# Mutating a minibinder against a DUF4097 domain-containing protein

The target is a DUF4097 domain-containing protein from Myxococcaceae, possibly a single domain of it.

Target sequence: MRFSVKVPRGARLEVATVGGPVTVTGVAGAQTLATVSGRVEVSGSEERLDVSTVNGAVALAPRKVVTTSVSTVNGDVRLKLPARADVRLEFNTVGGRFNDSPARLGGREQAYGAGTHAVEVSTVGGSLSVQP

Starting binder sequence: MKYTVEEFNEAFEELVKKHQKSGNFSMTVTPFEDEDEDEEGLFIIIEDEDGEVEETLTADEPGTFKFILN

Backbone model:
């Protein structure tokens, strides 16, 4: 079963699923997305993102990065930062990799621009890939 | 028909139950592309084995739209 939903551009969204994929494109309001095993893909966002999953993969390509939080147990996370991103990225994991390198226990930190906005990614076994 | 945000969220939950089938749902959310469609409404297309159903829900006020699937 498929739902295709058109919303106002400034809509704030709360989406909760168990296993079906969720794709949000071009919605500018704050988004909270929760799934168990469904893939989550967000592009063109401009406000806070809060994504939680257990095993679902997460792909984020925001147009503007503001406070961002991603939590998963085993899902891999892909983050594509916009040009001139101004973020402080923190990755916390037990066994995941950061850009194909082992993360140290306690995670990694990386700043872009002045590091104004916090981006936190937490996993147990999932890896984080950040571009650029 | 226009709803408060809370009534809107409840109407969506009933819409899901009405069309629910076994298996996973997929969901795609996009903005209105036409500037005339900047009201607080949603345009919903549901596709299942029986065909495609089009629904429109309208809210009276801005708010947080909740989409709870399964």
């Amino acid at each position: 079963m498929r739902f295709s939903v058109k919303v106002p551009r400034g809509a704030r969204l709360e989406v909760a699923t168990v296993g079906g994929p969720v794709t949000v494109t071009g919605v500018a309001g704050a988004q909270t997305l929760a799934t168990v095993s469904g893939r989550v893909e967000v592009s063109g966002s401009e406000e806070r993102l809060d994504v939680s999953t257990v095993n679902g993969a997460v792909a984020l390509a925001p147009r503007k990065v503001v406070t961002t939080s991603v939590s998963t147990v085993n899902g891999d996370v892909r983050l594509k930062l916009p040009a001139r991103a101004d973020v402080r990225l923190e990755f916390n994991t037990v066994g995941g990799r950061f850009n194909d390198s082992p993360a140290r226990l306690g995670g990694r930190e990386q700043a872009y621009g002045a590091g104004t906005h916090a981006v936190e990614v937490s996993t147990v076994g999932g890896s984080l890939s950040v571009q650029p | 028909m226009k709803y408060t945000v809370e009534e809107f969220n409840e109407a969506f939950e009933e819409l899901v139950k009405k069309h629910q089938k076994s298996g996973n749902f997929s969901m795609t959310v996009t903005p209105f592309e036409d500037e005339d469609e900047d009201e607080e409404g949603l345009f919903i297309i549901i596709e299942d084995e029986d065909g495609e159903v089009e629904e429109t829900l309208t809210a009276d006020e801005p708010g947080t739209f909740k989409f709870i699937l399964n």

Every structure and every change in binding described here comes from computation, not from measurement.

## Phenylalanine 32 to histidine, phenylalanine 43 to serine, phenylalanine 65 to tyrosine

Do these binder mutations favour binding or disfavour it?

Prediction: Neither, it seems. All three positions keep their packing and their backbone hydrogen bonds: His32 to target Val7, Ser43 to target Lys6, and Tyr65 to target Arg12 and Glu14. Such bonds need no particular side chain, which may explain the tolerance. The starting binder remains the parent sequence, the best design so far, on which the next candidate is built.

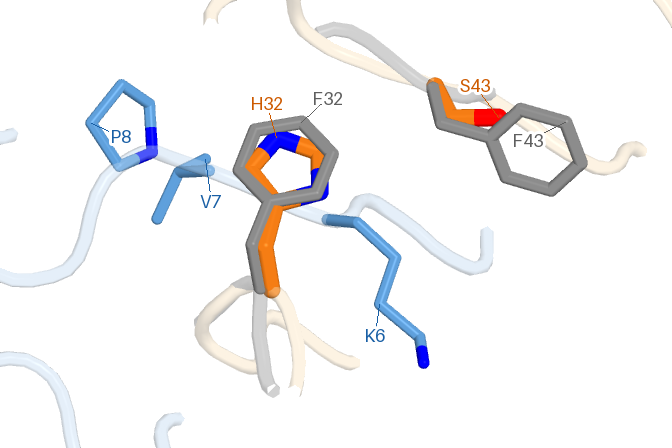
Phenylalanine 32 to histidine and phenylalanine 43 to serine, with old side chains gray, new ones orange, and target Lys6, Val7 and Pro8 blue. These views use one predicted model apiece and draw its polar contacts as dashes; only those that persist from model to model count as bonds in the text.

## Asparagine 24 to leucine, phenylalanine 32 to tyrosine, asparagine 70 to leucine

Is this combination harmful or helpful to the complex?

Prediction: Neither; roughly neutral. Binder Leu24 rests against target Gly19, as asparagine does. The terminal Leu70 reaches target Ala16 and Thr17, while binder Tyr32 gives up contact with target Pro8. These small changes may cancel, or simply matter little.

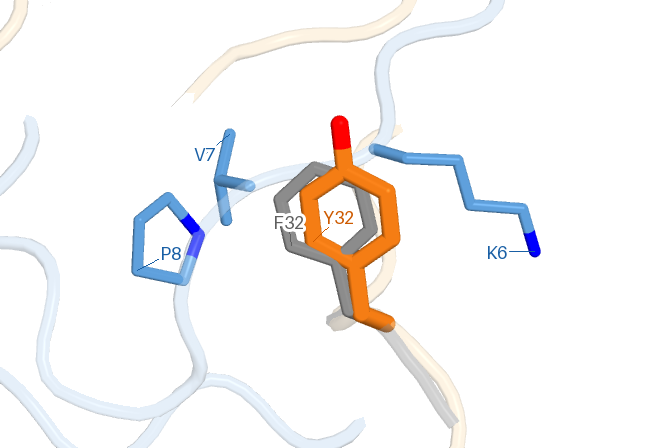
Phenylalanine 32 to tyrosine, with target Lys6, Val7 and Pro8.

## Histidine 19 to serine, threonine 30 to glutamate, proline 31 to alanine

Is binding to the target preserved in this candidate?

Prediction: Yes, essentially preserved. In the binder's first strand, Glu30 loses threonine's hydrogen bond to target Lys6, while Ala31 gains a backbone bond to target Thr25, plausibly through the amide hydrogen that proline lacks. Binder Ser19 still meets target Met1.

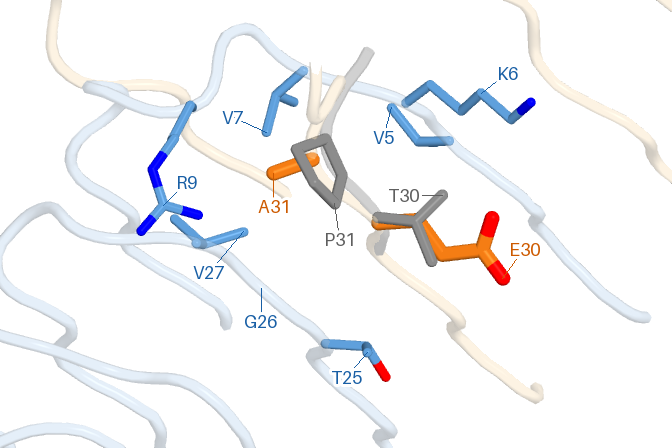
Proline 31 to alanine and threonine 30 to glutamate, with target residues including Lys6, Arg9 and Thr25.

## Phenylalanine 25 to methionine, proline 31 to valine, leucine 69 to lysine

Does this trio favour binding or disfavour it?

Prediction: Disfavours it. The candidate cannot be placed reliably on the target, so its contacts are unknown. In the parent sequence, loop residues Phe25 and Leu69 both touch target Phe3. Removing a ring and adding a charge there could be costly, though no mutation can be singled out.

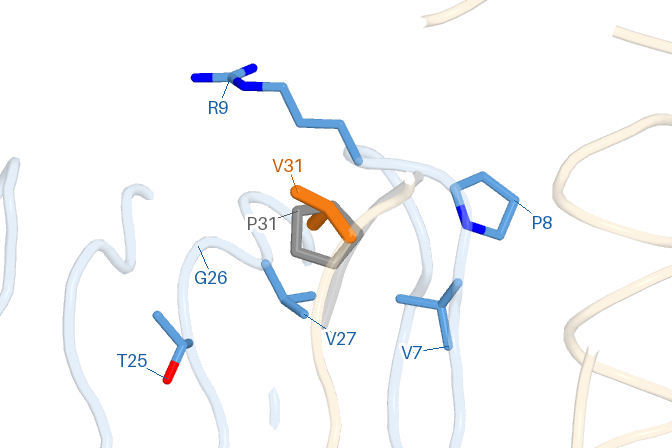
Proline 31 to valine, with target residues including Arg9, Thr25 and Gly26.

## Threonine 28 to methionine

Is methionine here harmful or helpful to the complex?

Prediction: Neither; it makes little difference. This first-strand position holds target Phe3 and Val5 through backbone hydrogen bonds, and the longer side chain adds no contact.

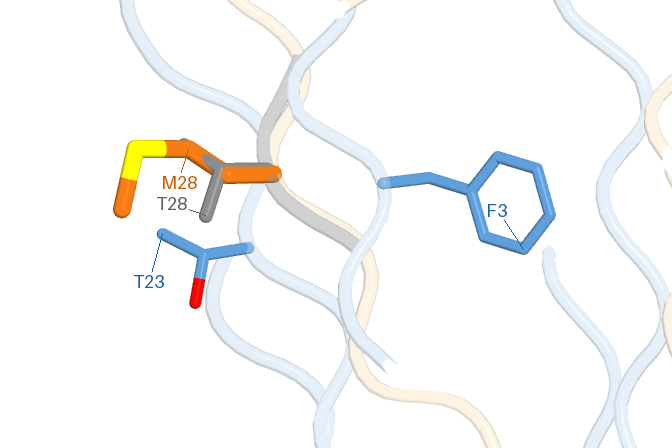
Threonine 28 to methionine, with target Phe3 and Thr23.

## Histidine 19 to tyrosine, glycine 23 to serine, phenylalanine 25 to tyrosine

Is binding preserved with these loop mutations?

Prediction: Preserved and improved. Binder Tyr25 keeps the ring's contacts with target Met1 and Phe3, reaches Thr17 and Gly20, and hydrogen bonds to the backbone of target Val18. Binder Tyr19 and Ser23 only graze the target, so Tyr25's new hydroxyl is a plausible contributor, though it is not tested alone. All three mutations enter the parent sequence.

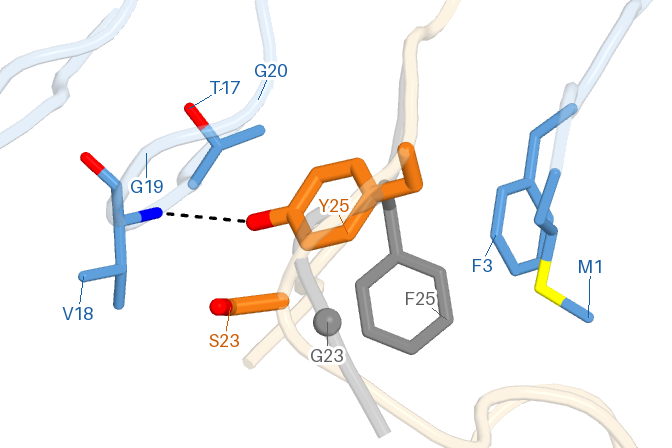
Phenylalanine 25 to tyrosine and glycine 23 to serine, with target Met1, Phe3 and Thr17 through Gly20.

## Tyrosine 25 to tryptophan, serine 26 to threonine, valine 29 to arginine

Do these mutations favour binding or disfavour it?

Prediction: Strongly disfavour it. No trustworthy arrangement of the complex emerges. The parent's Val29 sits against target Val7 and Val24, probably a poor home for a long, charged arginine. Tryptophan also removes Tyr25's hydroxyl, so the damage may have several sources.

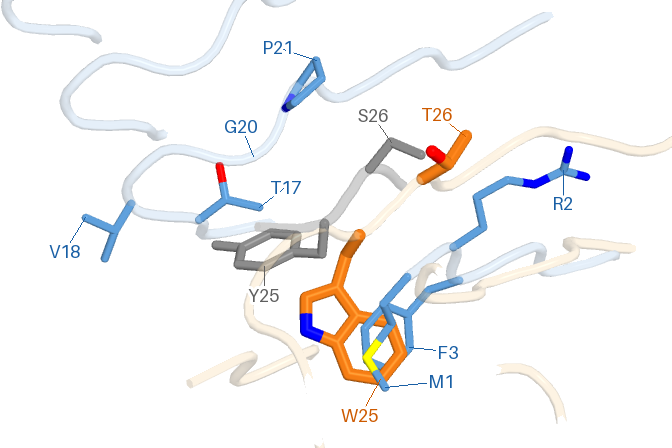
Tyrosine 25 to tryptophan and serine 26 to threonine, overlaid on the parent's pose, with target residues including Phe3, Val18 and Pro21.

## Threonine 28 to glycine, phenylalanine 65 to glutamate, asparagine 70 to histidine

Is this set harmful or helpful to the complex?

Prediction: Harmful. Binder Gly28 and Glu65 keep their backbone bonds, and His70 stays peripheral. However, Glu65 loses the ring's packing against target Ala11, and its fourth-strand neighbours shed contacts too. The missing hydrophobic bulk may be responsible, as may glycine's tendency to loosen strands.

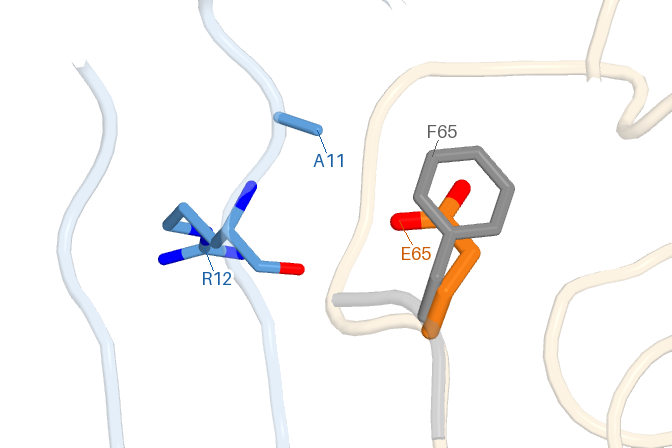
Phenylalanine 65 to glutamate, with target Ala11 and Arg12.

## Phenylalanine 32 to leucine

Is binding preserved in the leucine candidate?

Prediction: Yes, essentially intact. Binder Leu32 covers target Lys6, Val7 and Pro8 and retains the backbone bond to Val7, suggesting that an aromatic ring is optional here.

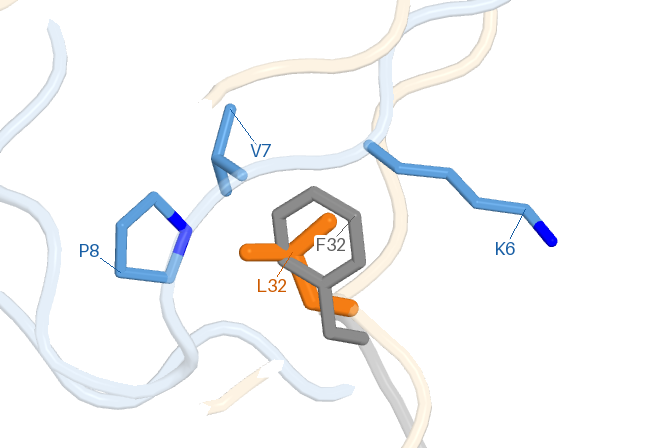
Phenylalanine 32 to leucine, with target Lys6, Val7 and Pro8.

## Asparagine 24 to leucine, isoleucine 44 to lysine, glutamate 47 to glutamine

Does this combination favour binding or disfavour it?

Prediction: Disfavours it heavily. In the binder's second strand, Lys44 gives up hydrophobic packing against target Val5, and neutral Gln47 cannot keep the salt bridge to target Arg2. Binder Tyr25 also loses its bond to target Val18. New backbone bonds from binder Leu24 and Lys44 apparently fail to compensate.

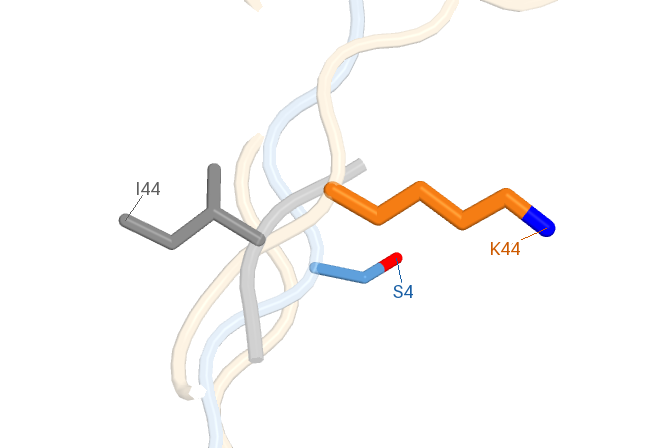
Isoleucine 44 to lysine, with target Ser4 and the parent overlaid on the new pose.

## Methionine 27 to leucine

Is this swap harmful or helpful to the complex?

Prediction: Neither; roughly neutral. Binder Leu27 keeps the backbone bonds to target Pro21 and Thr23, still touches Phe3, and adds contact with Val22. Either hydrophobic side chain seems adequate at this first-strand position.

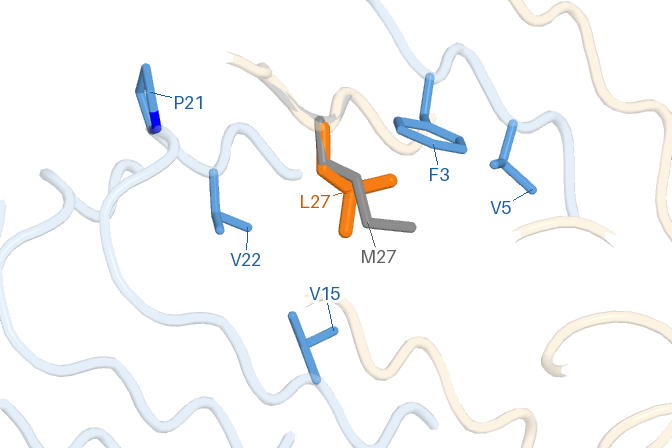
Methionine 27 to leucine, with target residues including Phe3, Pro21 and Val22.

## Phenylalanine 32 to tyrosine

Is binding preserved when this mutation comes alone?

Prediction: Yes, much as before. Binder Tyr32 reproduces phenylalanine's contacts with target Lys6, Val7 and Pro8, and its hydroxyl finds no steady partner on the target.

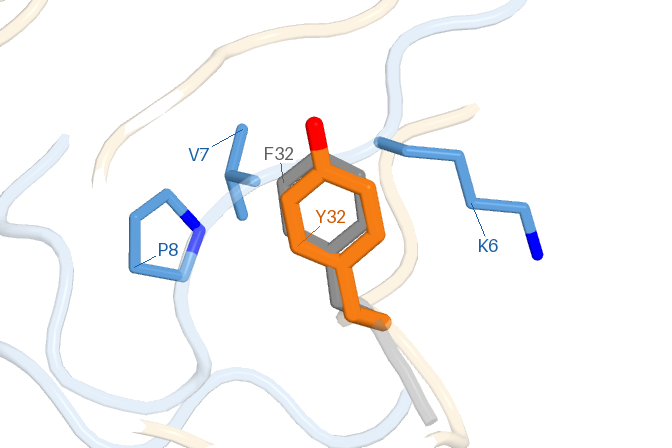
Phenylalanine 32 to tyrosine, beside target Lys6, Val7 and Pro8.

## Asparagine 24 to leucine

Does this loop mutation by itself favour binding or disfavour it?

Prediction: Disfavours it. Binder Asn24 only brushes target Met1, and leucine makes no lasting contact. Next door, however, Tyr25 loses target Phe3, Thr17 and Val18. Asparagine may help position that tyrosine, which would fit leucine being tolerated in the earlier candidate that still has Phe25.

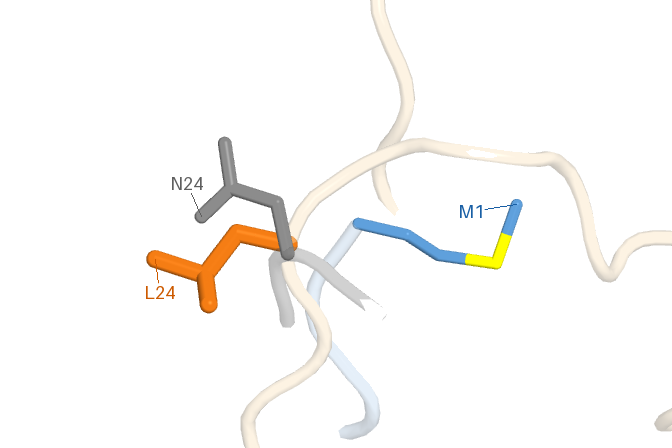
Asparagine 24 to leucine, with target Met1.

## Isoleucine 44 to methionine, lysine 66 to arginine, phenylalanine 67 to tryptophan

Are these mutations harmful or helpful to the complex?

Prediction: Harmful. Binder Met44 still meets target Val5, Arg66 gains a salt bridge to target Glu14, and Trp67 additionally reaches target Leu13. Although binder Ile68 loses target Ala16, the contacts do not readily explain the decline.

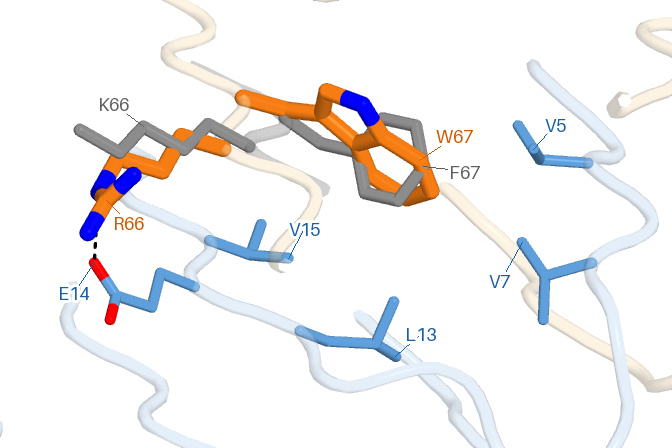
Phenylalanine 67 to tryptophan and lysine 66 to arginine, with target Val5, Val7, Leu13, Glu14 and Val15.

## Serine 26 to phenylalanine, isoleucine 45 to serine, phenylalanine 67 to lysine

Is binding preserved in this candidate?

Prediction: No, it's greatly reduced. Binder Lys67 keeps its backbone bonds but loses the ring's packing against target Val5, Val7 and Val15, a greasy patch that probably suits a charge poorly. The binder also shifts, and its positions 26 and 45 lose their backbone bonds to the target, so the blame may be shared.

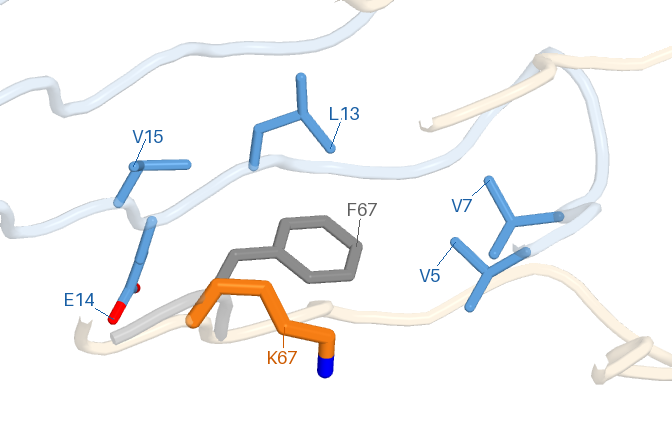
Phenylalanine 67 to lysine, with target residues including Val5, Val7 and Val15.

## Phenylalanine 43 to aspartate

Does this second-strand mutation favour binding or disfavour it?

Prediction: Favours it, by a wide margin. Binder Phe43 lies against target Lys6 and shares a backbone bond with it, whereas negatively charged Asp43 forms a salt bridge with that lysine. The binder settles into a different pose, bringing helix residue Phe8 onto target Val5, and helix residues Phe12 and Leu15 onto target Phe3.

This new hydrophobic packing may supply much of the predicted gain, which comes despite binder Tyr25 losing its bond to target Val18. The earlier candidate containing Ser43 shows no such gain, hinting that removing the ring is not enough. Asp43 joins the parent sequence.

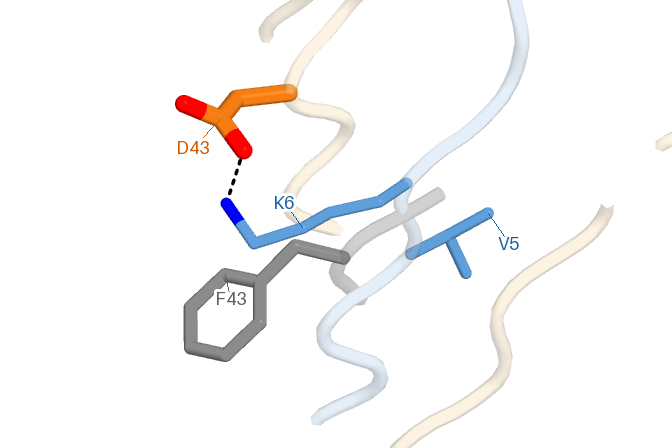
Phenylalanine 43 to aspartate, with target Val5 and Lys6 and the previous parent overlaid on the new pose.

## Valine 16 to phenylalanine, asparagine 24 to threonine, phenylalanine 67 to threonine

Is this trio harmful or helpful to the complex?

Prediction: Very harmful. The binder's smaller Thr67 no longer reaches target Val5, and Thr24 lacks the hydrogen bond that Asn24 now makes to the backbone of target Gly19. In the helix, Phe16 adds contact with target Met1 but may crowd binder Ile46, which loses target Phe3. Any of these could contribute.

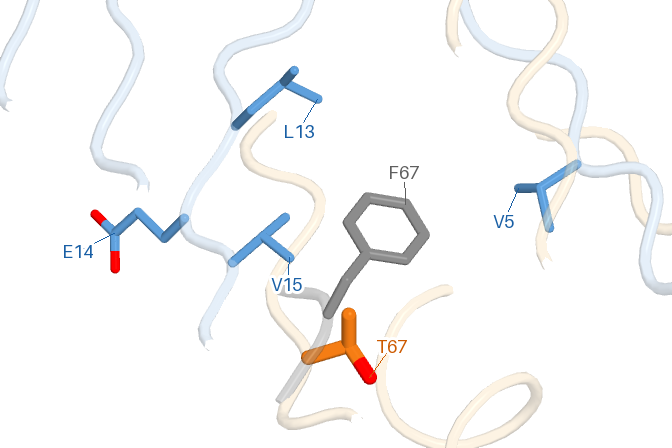
Phenylalanine 67 to threonine, with target Val5, Leu13, Glu14 and Val15.

## Isoleucine 45 to arginine

Is binding preserved in the arginine candidate?

Prediction: Yes, essentially preserved. Binder Ile45 leans on target Arg2 and Ser4, whereas arginine merely skims target Phe3. The salt bridge from binder Asp43 to target Lys6 also disappears, suggesting that the bridge alone does not account for aspartate's benefit.

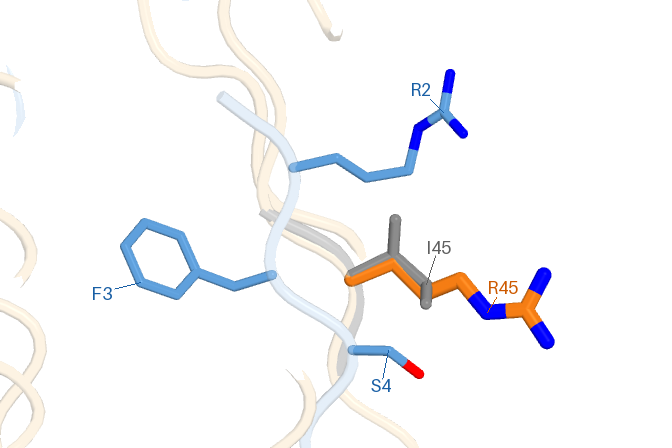
Isoleucine 45 to arginine, with target Arg2, Phe3 and Ser4.

## Leucine 69 to phenylalanine

Does a ring at this loop position favour binding or disfavour it?

Prediction: Sharply disfavours it. Binder Phe69 keeps leucine's backbone bond to target Ala16 and its contact with Thr17, so nothing local explains the drop. Farther away, binder Val16, Leu42 and Val53 lose target Phe3, Arg9 and Met1, respectively. Perhaps the larger side chain disturbs the overall fit.

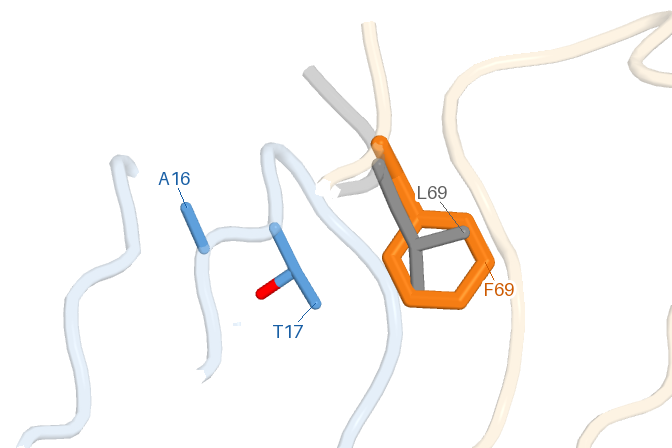
Leucine 69 to phenylalanine, with target Ala16 and Thr17.

## What this target wants from a binder

The best design carries histidine 19 to tyrosine, glycine 23 to serine, phenylalanine 25 to tyrosine and phenylalanine 43 to aspartate. Its interface is confidently modelled, and it is predicted to bind far better than the starting binder.

Final binder sequence: MKYTVEEFNEAFEELVKKYQKSSNYSMTVTPFEDEDEDEEGLDIIIEDEDGEVEETLTADEPGTFKFILN

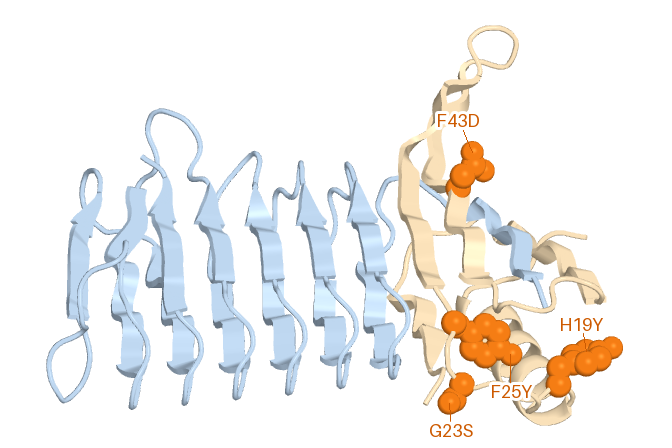
The final complex, with the target pale blue, the binder pale orange and the mutated side chains as orange spheres.

The predictions favour a binder that pairs backbone to backbone with the target's strands, here through positions including 27, 29, 42, 44, 46, 55, 57, 65 and 67. They also favour hydrophobic cover for target Phe3, Val5, Val7, Val15 and Val24, supplied by the binder's helix and its Val29, Ile44, Phe65 and Phe67. Every candidate with a charge at one of those four positions fares worse, although each carries other mutations too.

Among polar residues, the predictions favour aspartate at binder position 43, near target Lys6, and asparagine at 24 beside Tyr25. Glutamate at binder position 47, opposite target Arg2, also looks worth keeping. Binder position 32 accepts several side chains, and 27 takes methionine or leucine, at least in the earlier pose.

Extra bulk is no sure route to better predicted binding. Leucine is strongly preferred to phenylalanine at binder position 69, and phenylalanine looks safest at 67, where candidates with larger, smaller or charged replacements all lose ground.